Scientist: The target is a DUF4911 domain-containing protein from Syntrophomonadaceae: MINITGEIYVKINPQNIDILTKFIEAYDNLGIVSTVDRSCGLVVIRGTVDTYPELMDILKNLPFEVEFQ

The starting antibody Fv is: VH: QVQLQQSGAELVKPGASVKLSCKASGYTSTSYIFHWVKQRPGQGLEWIGEIYLFNGNANYNQIFEGKATLTVDKSSTTAYLQLSSLTSEDSAVYYCARSPSNSNYMEYWGQGTSVTVSS VL: DIVMTQSPSSLTVTAGEKVTMTCKSSQSLLNKYTGLNQLTWYQQIPGQPPKLLIYWASTRASGVPDRFTGSGSGTDFTLTISSVQAEDLAVYYCQNTLLTTYTFGVGTKLELK

This is the structural model for those sequences.
């Protein structure tokens, strides 16, 4: 029951923020990406309890490193 | 260097429970995913499940639901596998492994823990 | 669950020979976001834990000799050892690393004459 807010914070290389946003937001109603600090690559992905498993599947299958916060 | 150190061999009776540990060292991130894998003597590998260090969420192979429980201690970077209601079918070597945050392949493996269930 | 079928179950060869083994998945292992096939190969030398050999179907893990080559896509994958060495005696496992449950094949045992 950790992270029940539906928010996933990650740090990535800033150059990958736009493509991450594209991957997440390409699917209807999975979640929305907001940049918290572009200079260090901190973003938040806001989904729901129902979309969290699919969001995690996307995040753990990317061609670049993702540091979960 | 990343190392996964597993707890020592267990000799247990049928019907009991056992809790195995896997401590990661040489490690600076909380983003790792721990996996547990079962190998019976002379047999292949069976994926038990995974657990995310950062939030403690676990996913299981359905054949281990009710048998296996995965937990983590984030502060000590230790993953645990608890096996309940032990039978002779649970006698095996249990490996922990770790995948990177952006993939599911098991990059680092522990040395394995032997569990023997005998009456 | 994705079923992973490996063949042959065992191989006996002479050192220096080329060896090929196959792995078939019941579903495509192509990651539609990255274009990478998420099929992983492991080597398990007797008495040791498994060791990562190849990931993303064809990428060698660090320290793996270039005589090991992974290939294939979708549902059909191949591991090739171009010139088998004595230290390559092991069981080789493929694994679905795209979707849970991350099932393993039953393994191919490599033996030397």

Colleague: All structures and binding effects here are computed, not measured.

Scientist: Numbering the heavy (H:) and light (L:) chains sequentially, if I introduce H:F54->L and H:N57->I, does predicted binding go down?

Colleague: Yes, it drops, so we keep the starting design. H:F54 rests against target M56 and F68, while H:N57 grazes target I2 and Y52. The variant cannot be placed reliably. Losing the aromatic ring may matter, but the substitutions aren't separated.

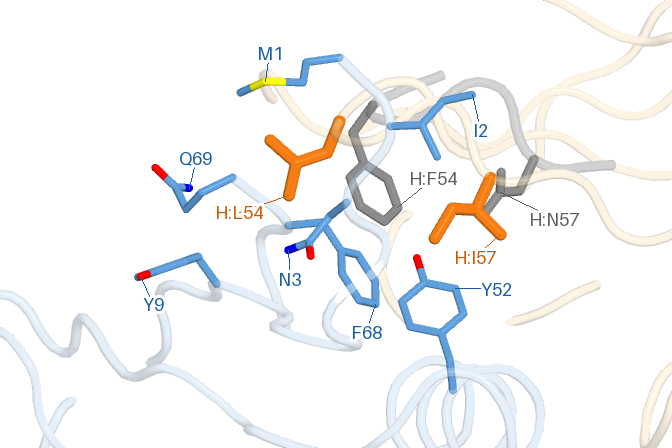
H:F54->L and H:N57->I near target I2, Y52 and F68, with old side chains gray, new ones orange and target residues blue. Only one of the repeated predictions is pictured each time, with dashes for its possible hydrogen bonds; the text counts only contacts that most of the models share.

Scientist: Suppose L:Y33->N were present. Would this become a poorer binder?

Colleague: No, a better one is predicted, and it becomes the incumbent. Tyrosine lies against target Y27 and I58. Asparagine touches target F23 and Y27 and hydrogen-bonds to Y27, so a compact polar group seems to fit better. H:N57 also gains a bond to the target M1 backbone.

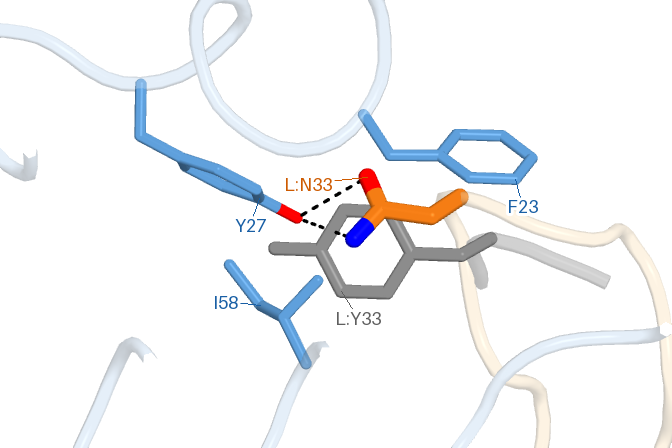
L:Y33->N with target F23, Y27 and I58.

Scientist: Is the variant with H:S31->H and H:F54->G expected to keep, gain or lose binding?

Colleague: Likely to lose it, so both are discarded. H:S31 touches target E67 and bonds to the F68 backbone, while H:F54 covers target M56 and F68. No dependable binding position emerges. Glycine strips away hydrophobic surface and histidine adds bulk, so either could be responsible.

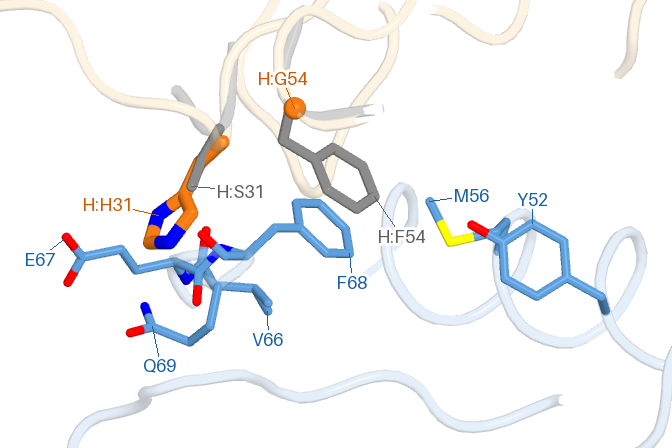
H:S31->H and H:F54->G on the earlier pose, with target M56, E67 and F68.

Scientist: Tighter or looser binding after H:S101->G and L:T34->K?

Colleague: Looser, by prediction, and the incumbent stays. H:S101 bonds to the target V66 backbone and touches F68, while L:T34 meets target P63. The variant's placement is uncertain. Glycine might loosen the loop, or lysine might sit badly on a nonpolar patch.

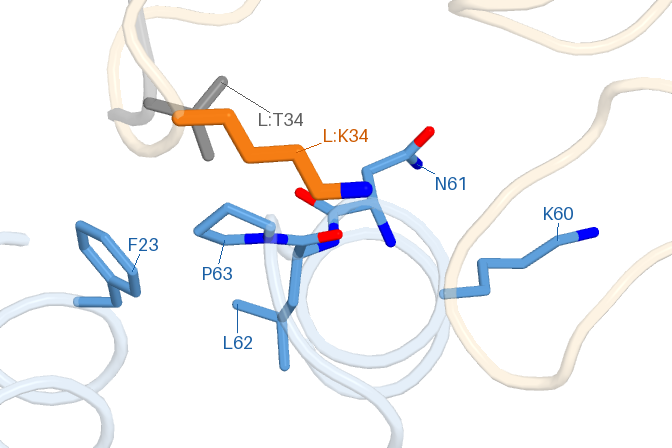
L:T34->K on the earlier pose, near target F23 and P63.

Scientist: How do H:N104->Y and L:N33->Y change binding?

Colleague: They erode predicted binding severely, and neither is kept. H:N104 hydrogen-bonds to target K60 and N61, and L:N33 to target Y27. With bulky rings replacing both amides, no convincing complex forms. Undoing the earlier gain probably contributes, but each substitution's share is unknown.

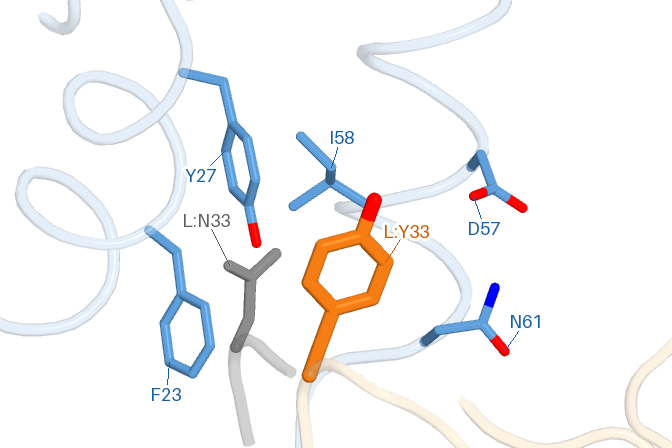
L:N33->Y near target F23, Y27 and I58.

Scientist: If I introduce H:S103->N, does binding go down?

Colleague: No, predicted binding rises sharply, giving a new incumbent. Serine bonds to target K60 backbone to backbone, whereas asparagine bonds to the backbones of both K60 and L62. Its longer amide plausibly suits this loop's exposed peptide groups. Other hydrogen bonds rearrange too: H:S101 trades target V66 for E65.

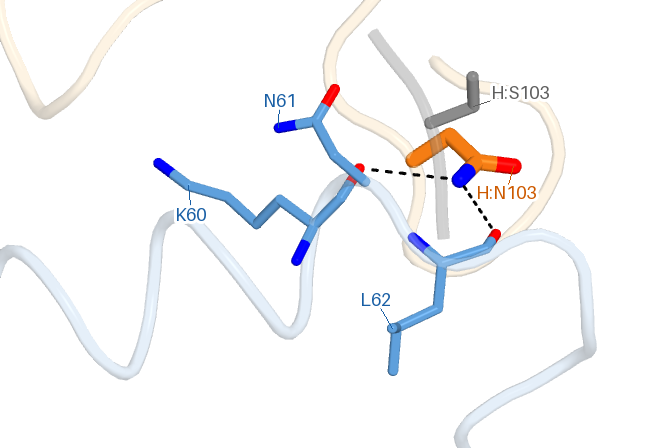
H:S103->N with target K60, N61 and L62.

Scientist: Suppose L:L36->Y and L:W56->L were present. Would binding be poorer?

Colleague: No, it is predicted to improve, and both enter the incumbent. L:L36 only brushes target N61, while tyrosine settles against F23 and P63. At L:56, leucine still touches target N61 and P63 but gives up tryptophan's N61 hydrogen bond and L62 contact. The L:T97 backbone gains a bond to target N61. Better nonpolar coverage may explain the gain, though credit belongs to the pair.

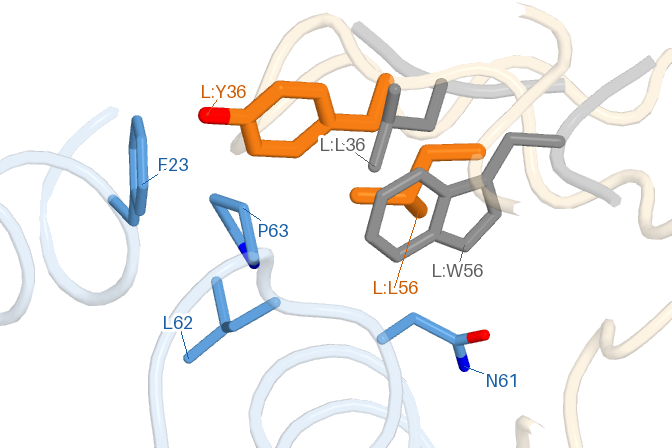
L:L36->Y and L:W56->L with target F23, N61, L62 and P63.

Scientist: Should H:Y105->R keep, gain or lose binding?

Colleague: Likely to keep it, so the incumbent stands. Tyrosine touches target N61 and bonds to the N61 and L62 backbones. Arginine retains only the L62 bond, suggesting the N61 contacts are dispensable for this residue.

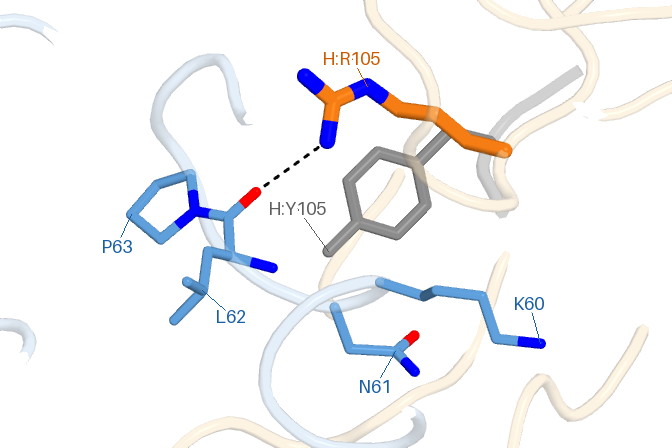
H:Y105->R with target K60 through P63.

Scientist: Tighter or looser after H:T30->N?

Colleague: Neither, in the prediction, so threonine stays. It bonds to the target F68 backbone in the starting design, but in the incumbent it has no persistent contact, and asparagine adds none.

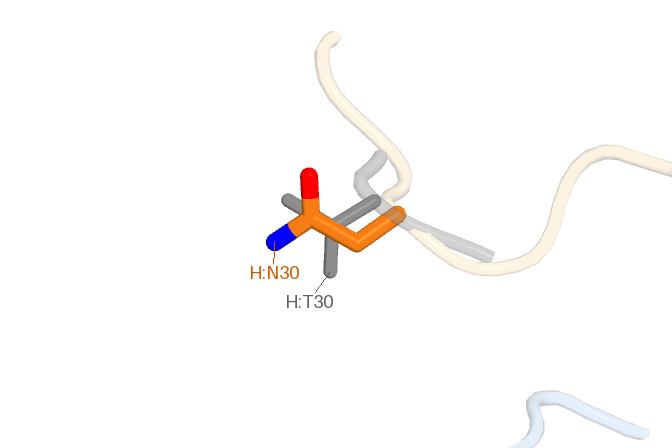
H:T30->N, with no target residue close enough to draw.

Scientist: Briefly, what does H:Y52->L do to binding?

Colleague: It greatly weakens predicted binding and is rejected. Tyrosine lies against target M56 and K60 and hydrogen-bonds to K60. Leucine, shorter and without a hydroxyl, merely skims M56. The binder also shifts, and H:N102 loses its bond to the target V66 backbone, so the damage may extend beyond the substituted residue.

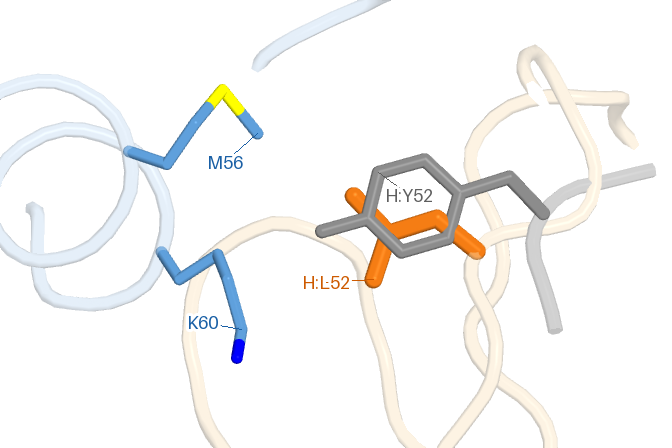
H:Y52->L with target M56 and K60.

Scientist: If I introduce H:E107->A, does binding go down?

Colleague: No, predicted binding holds steady, and we keep the incumbent. Neither side chain consistently reaches the target, so this charge seems unimportant. A new backbone bond between H:N102 and target V66 brings no evident benefit.

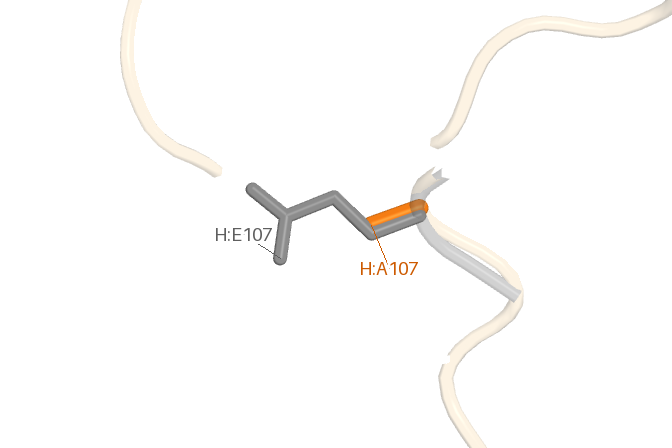
H:E107->A, with no target residue close enough to draw.

Scientist: Suppose H:Y52->L came with H:A58->T. Would that be a poorer binder than the incumbent?

Colleague: No, it is modelled as about equally good, and isn't adopted. Leucine again loses target K60 and hardly reaches M56, while H:58 has no lasting contact as alanine or threonine. These contacts don't explain the difference from H:Y52->L alone, but the tyrosine appears replaceable in some settings.

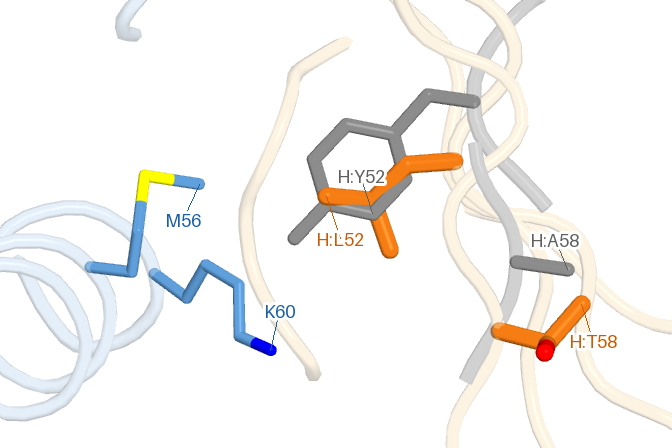
H:Y52->L and H:A58->T with target M56 and K60.

Scientist: Is H:N102->H expected to keep, gain or lose binding?

Colleague: Likely to keep it, leaving the incumbent unchanged. Asparagine bonds to the target V66 backbone and touches F68. Histidine preserves both, adds a bond to the target L59 backbone, and spreads against L59, K60, E65 and V66. More contact need not mean better predicted binding.

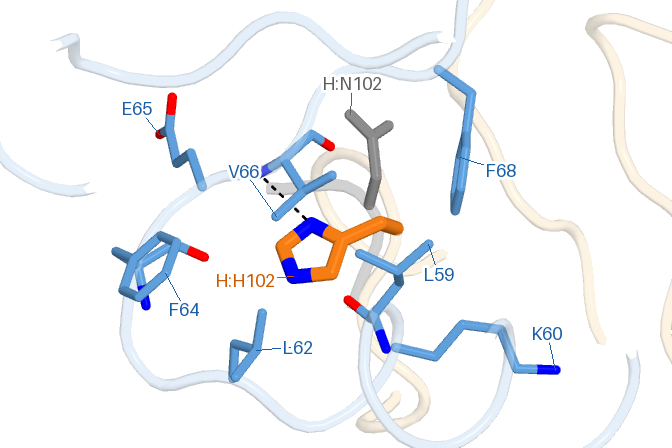
H:N102->H with target L59, K60, E65, V66 and F68.

Scientist: Tighter or looser after L:N31->Y?

Colleague: Much looser, by prediction, so asparagine stays. It makes only glancing contact with target D57 and I58, yet tyrosine leaves the binder without a credible placement. Perhaps the ring crowds this helix or distorts the binder's loop.

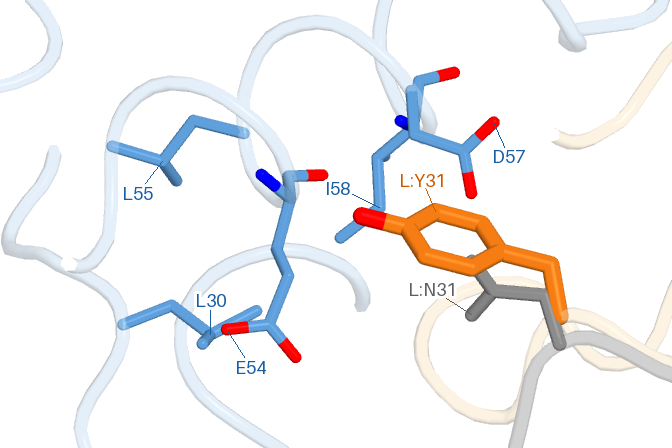
L:N31->Y on the earlier pose, near target E54, D57 and I58.

Scientist: How does H:Y105->W change binding?

Colleague: It leaves predicted binding as is, and isn't retained. Tryptophan leans on target N61 and L62 without tyrosine's backbone hydrogen bonds, so those appear optional.

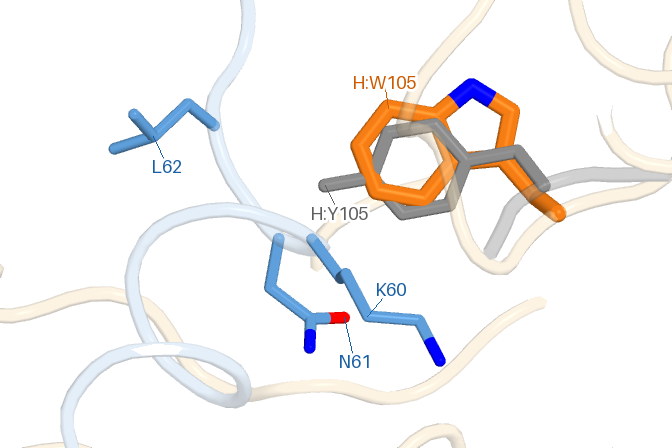
H:Y105->W with target K60, N61 and L62.

Scientist: If I introduce H:N102->R and L:T34->V, does binding go down?

Colleague: Yes, predicted binding drops steeply, and both are dropped. Arginine abandons target V66 and F68, bonding to the L62 and F64 backbones and forming a salt bridge with E65. Valine touches target P63 instead of threonine's F23 and I58. The binder moves, and H:N104 loses its backbone bond with target K60. That displacement may outweigh the salt bridge, though either substitution could cause it.

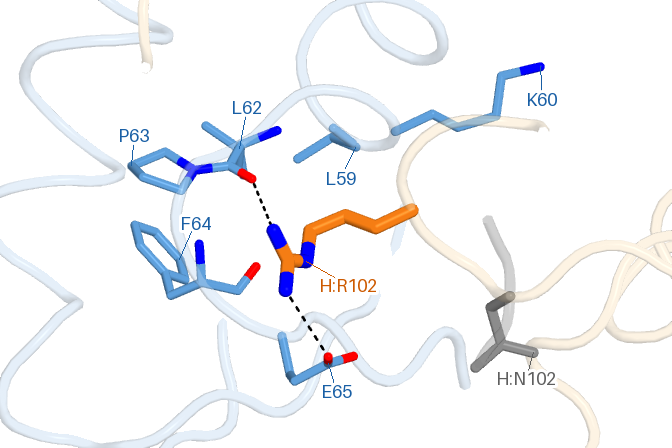
H:N102->R near target L62, F64 and E65, with the old binder laid onto the new pose.

Scientist: Suppose H:Y105->H were present. Would binding be poorer?

Colleague: No, about as good as before in the prediction, so tyrosine remains. Histidine holds none of its contacts with target N61 and L62. Together with arginine and tryptophan, this suggests a permissive position.

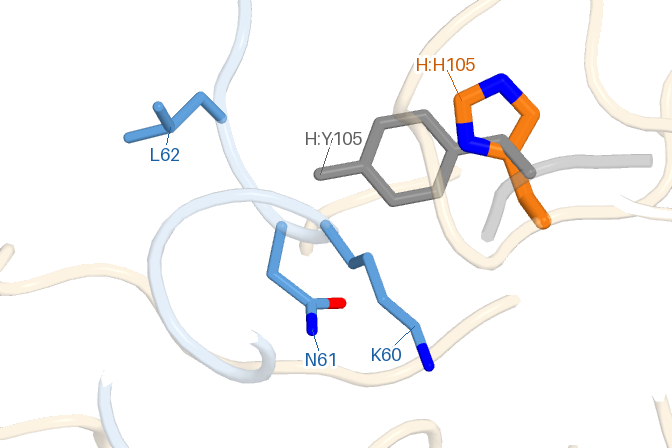
H:Y105->H with target K60, N61 and L62.

Scientist: Which design is best overall?

Colleague: The one carrying H:S103->N, L:Y33->N, L:L36->Y and L:W56->L, with a confidently modelled interface and far better predicted binding than the start: VH: QVQLQQSGAELVKPGASVKLSCKASGYTSTSYIFHWVKQRPGQGLEWIGEIYLFNGNANYNQIFEGKATLTVDKSSTTAYLQLSSLTSEDSAVYYCARSPSNNNYMEYWGQGTSVTVSS VL: DIVMTQSPSSLTVTAGEKVTMTCKSSQSLLNKNTGYNQLTWYQQIPGQPPKLLIYLASTRASGVPDRFTGSGSGTDFTLTISSVQAEDLAVYYCQNTLLTTYTFGVGTKLELK

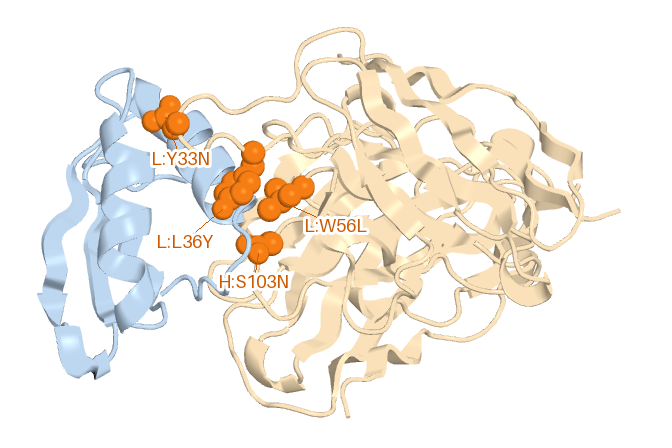
The final complex, with the target pale blue, the binder pale orange and side chains that differ from the start as orange spheres.

Scientist: What does this target want from a binder?

Colleague: The predictions favor polar partners for target K60 through L62. Target K60 forms a salt bridge with H:E50 and hydrogen bonds with H:Y52, H:N104 and L:Y102, while L:T97 bonds to target N61. Asparagine at H:103, reaching the target L62 backbone, gives the largest predicted gain. Further along, asparagine or histidine at H:102 suits the target V66 backbone.

On the light-chain side, they favor a small amide at L:33 beside target Y27, and tyrosine at L:36 paired with leucine at L:56 around target F23 and P63. They also support keeping aromatic H:F54 against target F68, although it is only ever replaced alongside another residue.

They disfavor tyrosine at L:31, leucine at H:52 on its own, and H:N102->R with L:T34->V, despite the salt bridge. Variants that put glycine at H:54 or H:101, or tyrosine at H:104, also fare worse, with the blame unresolved. The substitutions at H:30, H:105 and H:107 make little predicted difference.